Tuning a minibinder against a Saccharothrix anti-sigma factor antagonist

The target is an anti-sigma factor antagonist from Saccharothrix, and the sequence used here may be one domain of the protein. The binding site is a patch of helices and neighbouring loops, with nonpolar side chains, exposed backbone and some charged residues.

Target sequence: MSEEPTSAPITVRADTIGDVPVLRIAGELDMQTTEVVRGELLVRLDVAGGPLVLDLTEVTFLSSSGLALLVEAAQHAERRGTAFVIAAAHRAVLRPIQATNLDEELPVYPRLDHALAALGGPTGARTSSPGD

Starting binder, 85 residues: PSRAERVIISNIDKLYKLGVMPEEKYEMFMREVEESEPAFVLNLLAHYAIAVILMAAGLISKEKLEEVIRIDKEMNKQYEELFGN

The two are predicted to dock like this:
Amino acid sequence: MSEEPTSAPITVRADTIGDVPVLRIAGELDMQTTEVVRGELLVRLDVAGGPLVLDLTEVTFLSSSGLALLVEAAQHAERRGTAFVIAAAHRAVLRPIQATNLDEELPVYPRLDHALAALGGPTGARTSSPGD
Amino acid sequence: PSRAERVIISNIDKLYKLGVMPEEKYEMFMREVEESEPAFVLNLLAHYAIAVILMAAGLISKEKLEEVIRIDKEMNKQYEELFGN
């Protein structure tokens, strides 16, 4: 059973759009809530061959622990060969990535639909929509 | 400058003088001090310190790395003192 701790000021929700798994996060990524998200995120990245979108568009605060998690997740995905992208809209997430020059390390898109398009874009025979 | 702004500028100066912050980033952070809420800027600077720790380990001396870690820990403490309860 997935854990969704009710004592944390964060919402973690698993979803699927098309055939793409999406992990949706809402609230604040501080030191404690980052650990909740870490568990859910890394398990899903360990699923072989599948893409994953981390949807941070409703995240309003990112601690340095949260930023470290994003780097860890991207490196983990790279090691596994998993297509991994991030959707983020709030300056609390975007500015840290820009200020640290991590935008080359982290595949971040401004909206969820942009992140999904990046996984199933017109670049090849691969598709993420039904009927593939 | 406010007390929070002086704390932030002090930390920017420490990272710059340590040689882990290029001129471009120094100028960017000094602009942020003028343009953004102090809590946001101090947190942003803590992000910068963590990025140095994660991405520059093995590329800078152990002495510099340990100092960045110390600055990061102090900034987190300062954040709680200034913007916590």

Every structure and outcome here comes from computer prediction, and none has been tested in the laboratory.

The starting binder lays its third helix across the site. Binder F40, N43, L44, H47, I50, A51, L54 and M55 face the target from this helix, while K25, M28 and E32 reach over from the second. Mutations are always in the binder. Each design is built on, and compared with, the best sequence so far, called the parent sequence.

Is the design with E32I, L44F and A51R predicted to bind the target more tightly than the parent sequence?

Result: No, far less tightly, and no reliable bound structure emerges. In the parent, E32 forms a salt bridge with target R95, L44 rests on target R95, P96 and A99, and A51 sits against target T100. Isoleucine cannot form that bridge, and the other replacements may crowd the interface, but their effects cannot be separated.

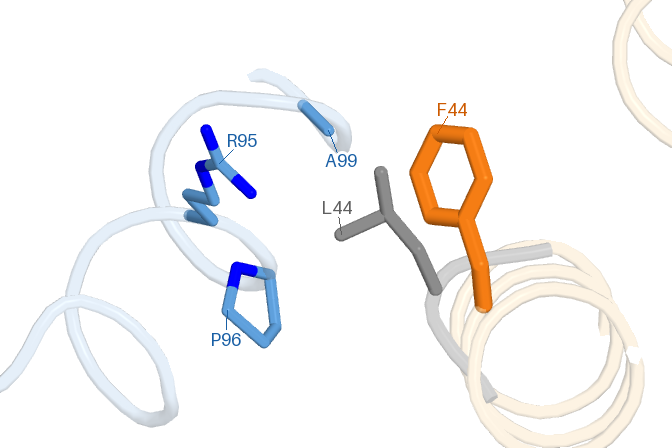
L44F beside target R95, P96 and A99, with the old side chain in gray, the new one in orange and target residues in blue. In every panel, a dashed line is a polar contact in that particular model; the text follows the consensus of the predictions, so the two can differ.

Does the F40L and L44Y design outperform the parent sequence in predicted binding?

Result: No, it underperforms badly and cannot be placed on the target with confidence. The parent's F40 lies against target R91 and R95, whose long side chains offer nonpolar surface below their charged tips. Leucine may cover less of it, while tyrosine puts a bulky ring and a hydroxyl where L44 fitted.

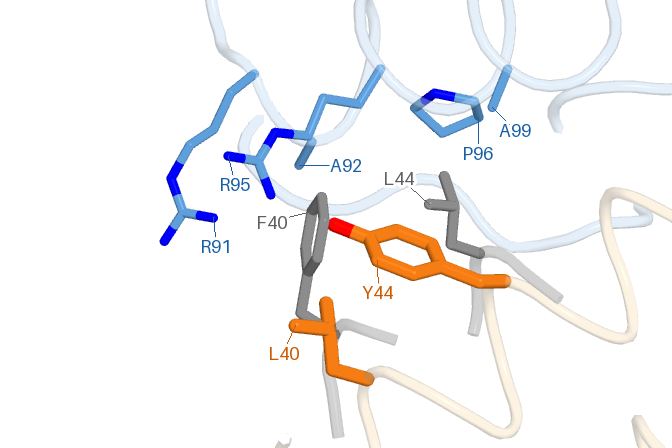
L44Y and F40L with target R91, A92, R95, P96 and A99.

Do M28E and A51N reduce the binder's predicted affinity for the target?

Result: Yes, sharply, leaving no trustworthy complex. In the parent, M28 touches target A99 and A51 touches target T100. Both mutations put polar groups into these nonpolar contacts, where they would probably shed water without gaining a partner.

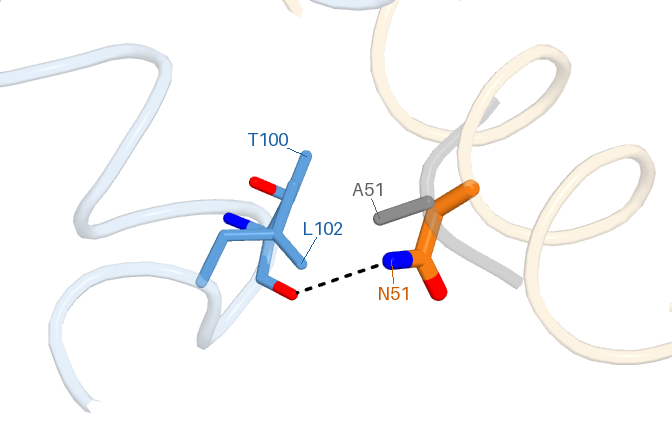
A51N next to target T100 and L102.

Is the I50M and L59Q design expected to bind more tightly than the parent sequence?

Result: Yes, more tightly. I50 touches target S64, and the longer, more flexible M50 keeps that contact while also reaching target A68. Position 59 has no lasting contact as either residue. The added packing is a plausible cause, although neither mutation is tried alone. Both enter the parent sequence.

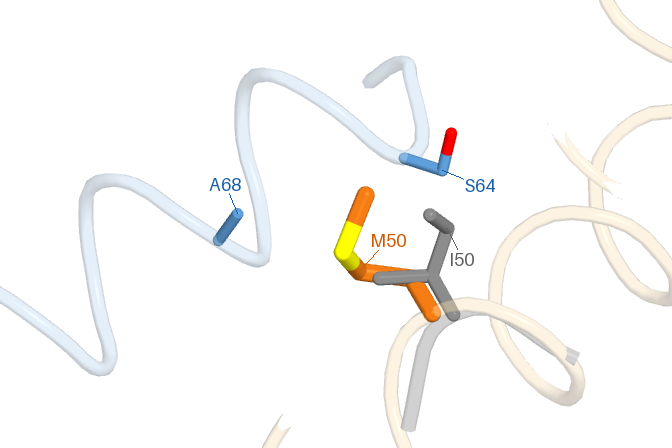
I50M with target S64 and A68.

In the prediction, does the E32N and H47Y design outperform the parent sequence?

Result: No, it falls far behind, with no dependable binding mode. H47 hydrogen bonds to the backbone of target L62 and S63 and nestles against these residues and target S64, L67 and P96. Tyrosine may be too long for that space. Asparagine at 32 also lacks the charge to pair with target R95.

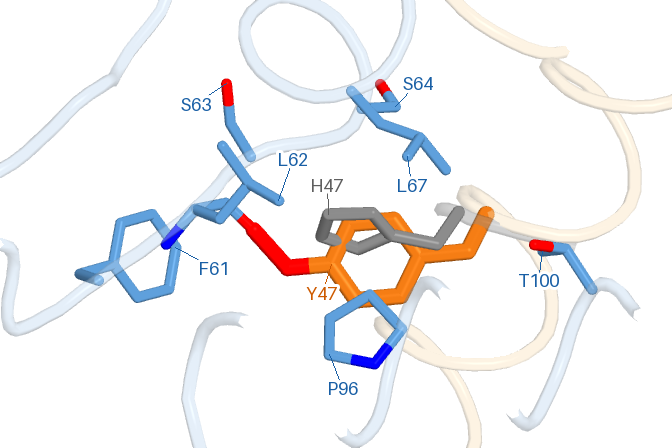
H47Y among target F61, L62, S63, S64, L67, P96 and T100.

Do E32Q, N43F and L44E lower the predicted affinity?

Result: Yes, greatly, and the binder shifts on the target. Q32 loses the salt bridge to target R95. E44 forms one instead, but gives up leucine's contacts with target P96 and A99. F43 touches target F61 and P96, yet cannot make asparagine's hydrogen bond to the backbone of target L62.

Elsewhere, binder K25 loses its bonds to target A99 and N101, binder M28 leaves target A99, and binder E80 comes near the like charge of target D30. A new salt bridge does not appear to repay this much disruption.

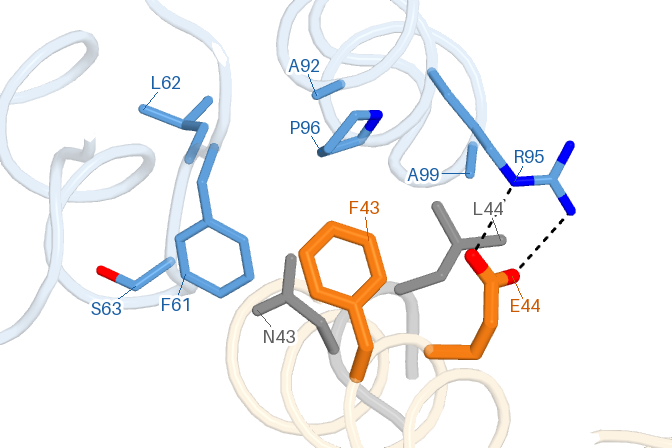
N43F and L44E with target F61, L62, S63, A92, R95, P96 and A99.

Does the model have the K25F and L44I design binding more tightly than the parent sequence?

Result: No, much less tightly, and its position on the target is uncertain. The parent's K25 hydrogen bonds to target N101 and the backbone of target A99, which phenylalanine cannot do. Isoleucine is as large as leucine but branches nearer the backbone, so it may fit differently. Either mutation could be responsible.

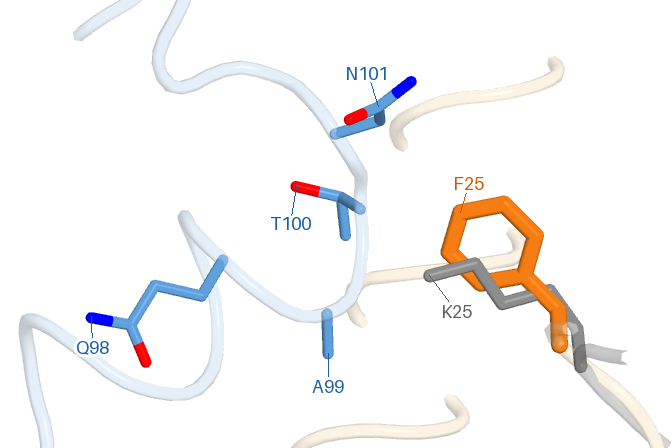
K25F near target Q98, A99, T100 and N101.

Is the design carrying E32W, L44Y and M55P predicted to outperform the parent sequence?

Result: No, it underperforms by a wide margin and yields no convincing complex. Tryptophan removes the charge facing target R95, and tyrosine again enlarges position 44. Proline replaces a methionine that lies against target L102 and E105, and it may also distort the helix because it has no backbone NH to donate.

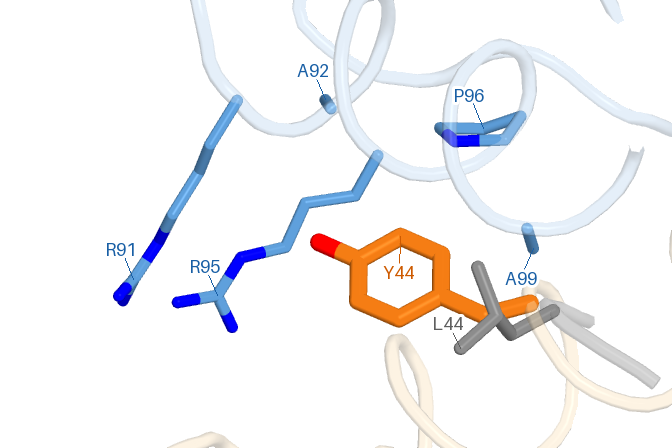
L44Y with target R91, A92, R95, P96 and A99.

Does N43S reduce the binder's computed affinity?

Result: Yes, severely. N43 leans on target F61 and hydrogen bonds to the backbone of target L62, whereas S43 holds no steady contact. This single mutation shows that the position matters. Serine is probably too short and phenylalanine, tried earlier, has no polar tip, which suggests that both reach and hydrogen bonding are needed.

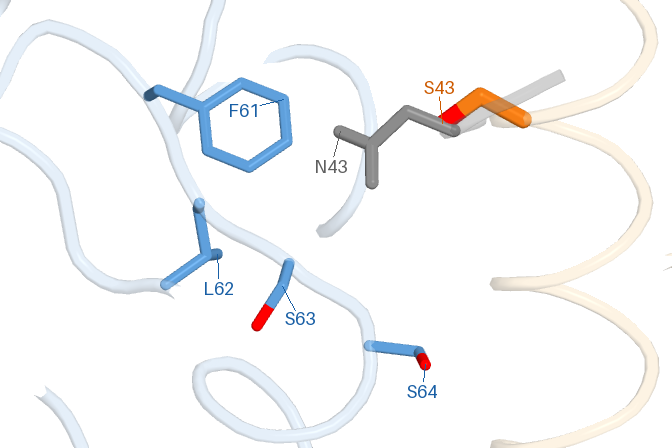
N43S beside target F61, L62, S63 and S64.

Is the F40W and L44A design predicted to hold the target more tightly than the parent sequence?

Result: No, less tightly. W40 touches target A92 in place of R91 and R95, and A44 no longer reaches target R95, P96 or A99. Binder K25 also loses its bond to target N101, and binder M28 its contact with target A99. The larger ring does not seem to make up for the missing leucine.

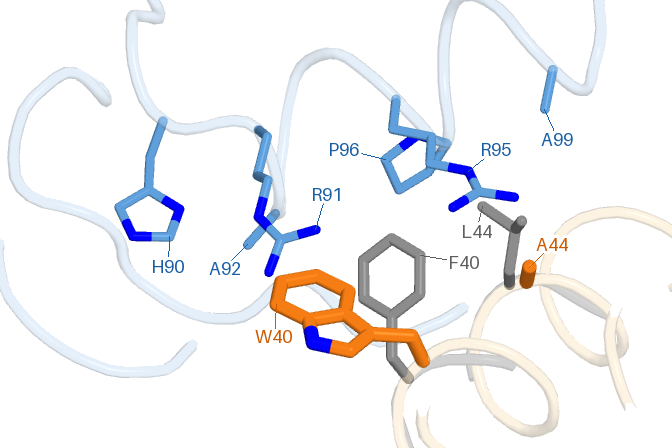
F40W and L44A with target H90, R91, A92, R95, P96 and A99.

Does the design with S36N, A46L and A56K outperform the parent sequence in modelled binding?

Result: Yes, it outperforms by a large margin. In a binder loop, N36 gains a hydrogen bond to target R91 that S36 lacked. Position 46 only grazes target S64 before and after, and position 56 stays out of contact. Binder K25 adds a bond to the backbone of target Q98, while binder L54 and Y79 lose contact with target V71 and F61, respectively.

These modest changes do not clearly explain so large a gain, and no one mutation can take the credit. All three are carried forward.

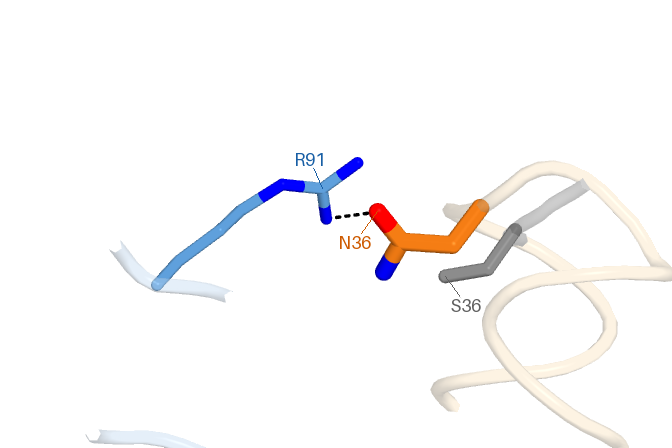
S36N next to target R91.

Does H47N reduce the predicted affinity for the target?

Result: No, it raises it. N47 keeps histidine's hydrogen bond to the backbone of target L62 and its packing against target S64, L67 and P96, though it no longer rests on target L62 and S63. Binder L54 regains contact with target V71. The smaller amide may let the helix settle more closely while still satisfying the backbone. H47N joins the parent sequence.

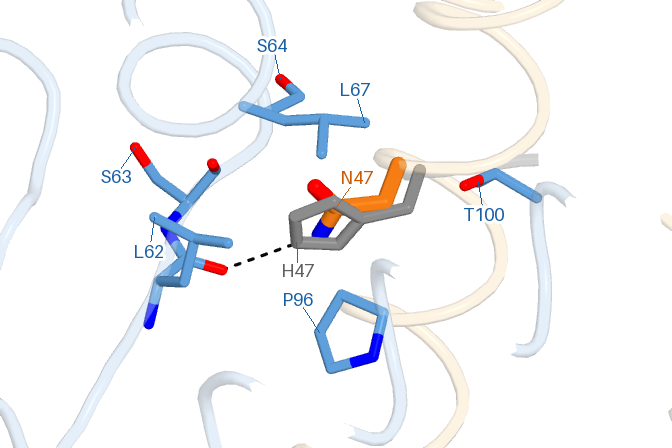
H47N among target L62, S63, S64, L67, P96 and T100.

Is the N36S design expected to bind more tightly than the parent sequence?

Result: No, about as tightly, so the parent is kept. S36 only brushes target R91, losing the hydrogen bond, but binder E32 picks up a salt bridge to that arginine and may compensate. The N36 bond thus looks dispensable here, and is unlikely to explain the earlier large gain by itself.

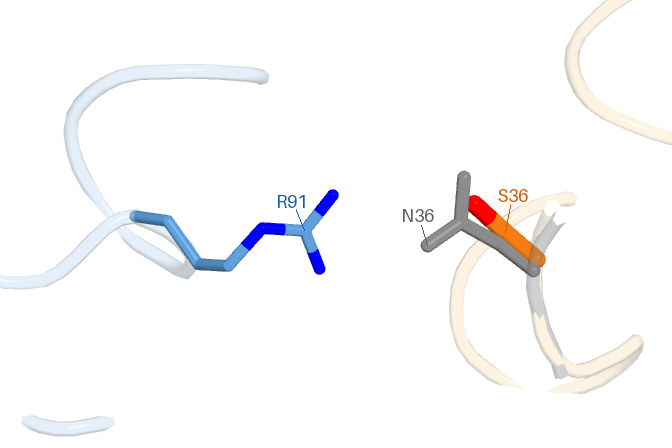
N36S beside target R91.

Does the K25R, M28I and A51K design outperform the parent sequence in predicted binding?

Result: No, it does far worse. R25 keeps the bond to the backbone of target Q98 and touches target A99, but loses lysine's bonds to target A99 and N101. I28 no longer reaches target A99. K51 gains a bond to the backbone of target T100 and contact with target L102, while binder L54 and M55 lose target V71 and L102, respectively. The long lysine may prop the helix away from the surface, though the other mutations could contribute.

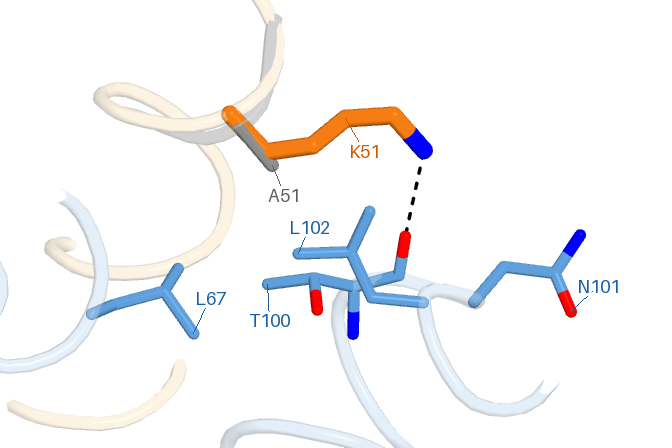
A51K with target L67, T100, N101 and L102.

Do N47I, Y48Q and L54I weaken the predicted affinity?

Result: Yes, substantially. I47 packs against target S63, S64, L67 and P96, but cannot hydrogen bond to the backbone of target L62. Q48 rests on target T100, which tyrosine only skimmed, and I54 keeps leucine's contacts with target A68 and V71. The lost hydrogen bond is the most evident suspect, but it is not isolated.

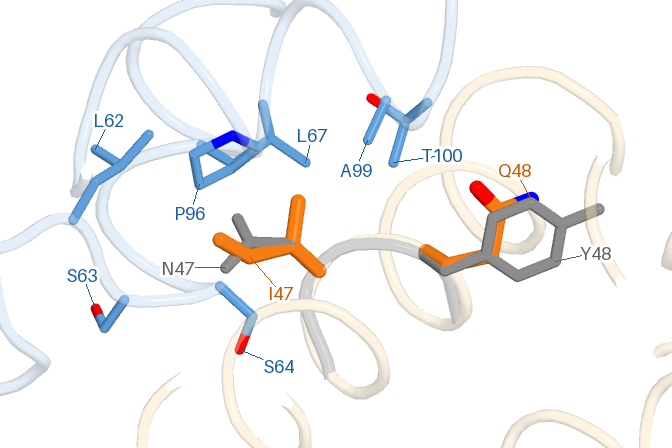
N47I and Y48Q with target L62, S63, S64, L67, P96, A99 and T100.

Is the design with N36S, E37D and M55F modelled as binding more tightly than the parent sequence?

Result: No, less tightly. This time S36 keeps the hydrogen bond to target R91, and binder E32 again pairs with that arginine. Position 37 stays clear of the target. F55 retains contact with target L102 but trades target E105 for V71. Since N36S alone changes little, the rigid ring at 55 is a likely cause, although E37D is not ruled out.

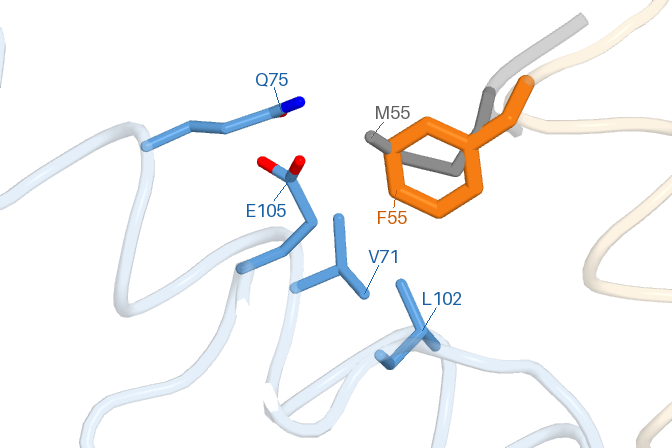
M55F near target V71, Q75, L102 and E105.

Is the E37D, I53K and K56A design predicted to outperform the parent sequence?

Result: No, they perform alike, and the parent stands. None of these positions has a persistent target contact before or after. Unless their effects cancel, K56 contributes little, and E37D is an unlikely cause of the previous design's decline.

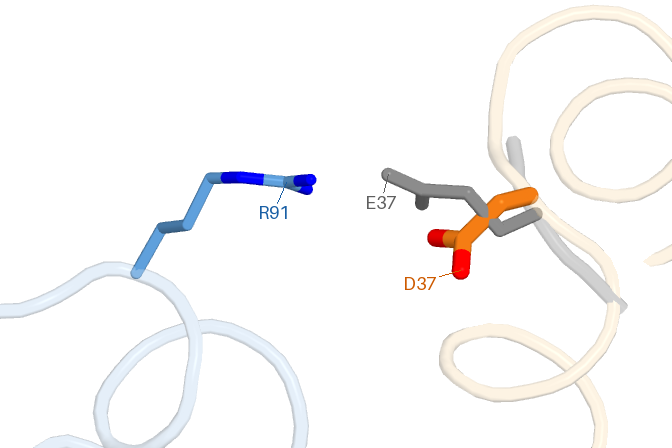
E37D with target R91.

Do E32A, L44F and A51R reduce the computed affinity?

Result: Yes, drastically, and the model finds no credible placement. As in the first design, the salt bridge to target R95 is removed, and larger side chains face target P96 and T100. The improvements in the parent do not rescue this kind of combination.

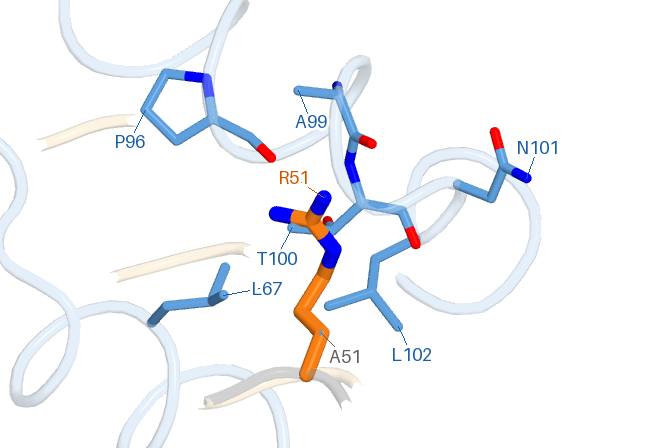
A51R, with the variant overlaid on the earlier design's pose, beside target L67, P96, A99, T100, N101 and L102.

Does the prediction have the D13E, N36S and G84L design binding more tightly than the parent sequence?

Result: No, roughly as tightly, and the parent is unchanged. Position 13 in the first helix and position 84 near the chain's end make no regular contact with the target as either residue. S36 loses the bond to target R91, again at no evident cost.

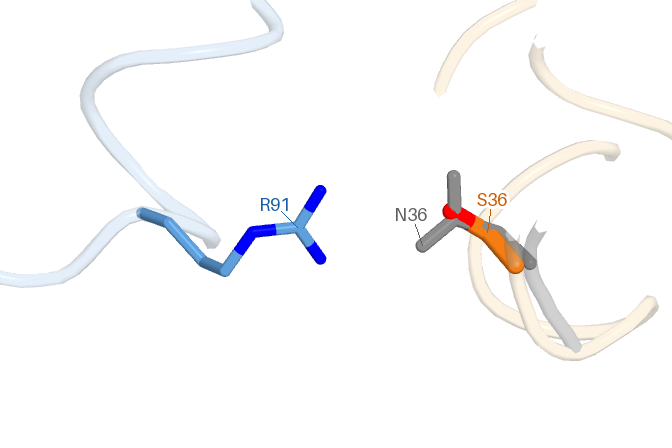
N36S and target R91.

The best design overall is the one produced by H47N. It carries S36N, A46L, H47N, I50M, A56K and L59Q, is predicted to bind far better than the starting binder, and has a confidently modelled interface.

Final sequence: PSRAERVIISNIDKLYKLGVMPEEKYEMFMREVEENEPAFVLNLLLNYAMAVILMKAGQISKEKLEEVIRIDKEMNKQYEELFGN

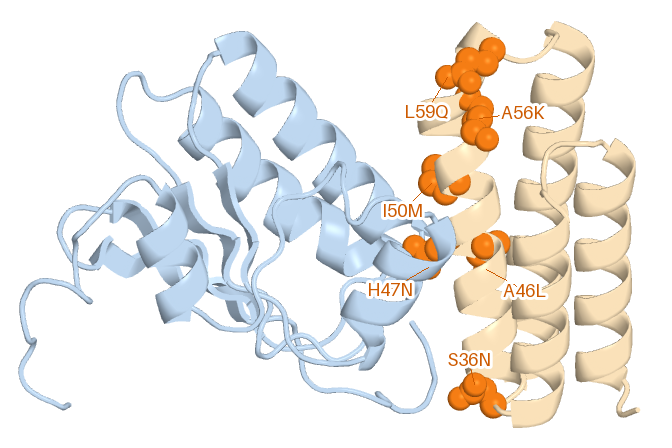
The whole final complex, with the target in pale blue, the binder in pale orange and side chains that differ from the start as orange spheres.

The predictions favor a helix that combines backbone hydrogen bonds with closely fitted nonpolar side chains. The clearest evidence is at binder positions 43 and 47, each tested alone, where asparagine bonds to the backbone of target L62. Serine at 43 is costly, asparagine at 47 improves on histidine, and designs with phenylalanine at 43 or tyrosine or isoleucine at 47 fare poorly.

Around this polar centre, the predictions favor binder F40 against target R91 and R95, L44 against target R95, P96 and A99, and a small A51 against target T100. Further along, they favor binder M50 over target S64 and A68, L54 over target A68 and V71, and M55 beside target L102 and E105. From the second helix, binder K25 supplies hydrogen bonds to target Q98, A99 and N101, M28 covers target A99, and the acidic E32 pairs with target R95. These preferences are less certain because they come from combined mutations.

The changes to avoid are those that recur in designs with weaker predicted binding: replacing L44, enlarging A51, or removing the charge at 32. Binder positions 13, 36, 37, 53, 56 and 84 appear to tolerate the substitutions tried, and L46 is worth keeping even though its role remains unexplained.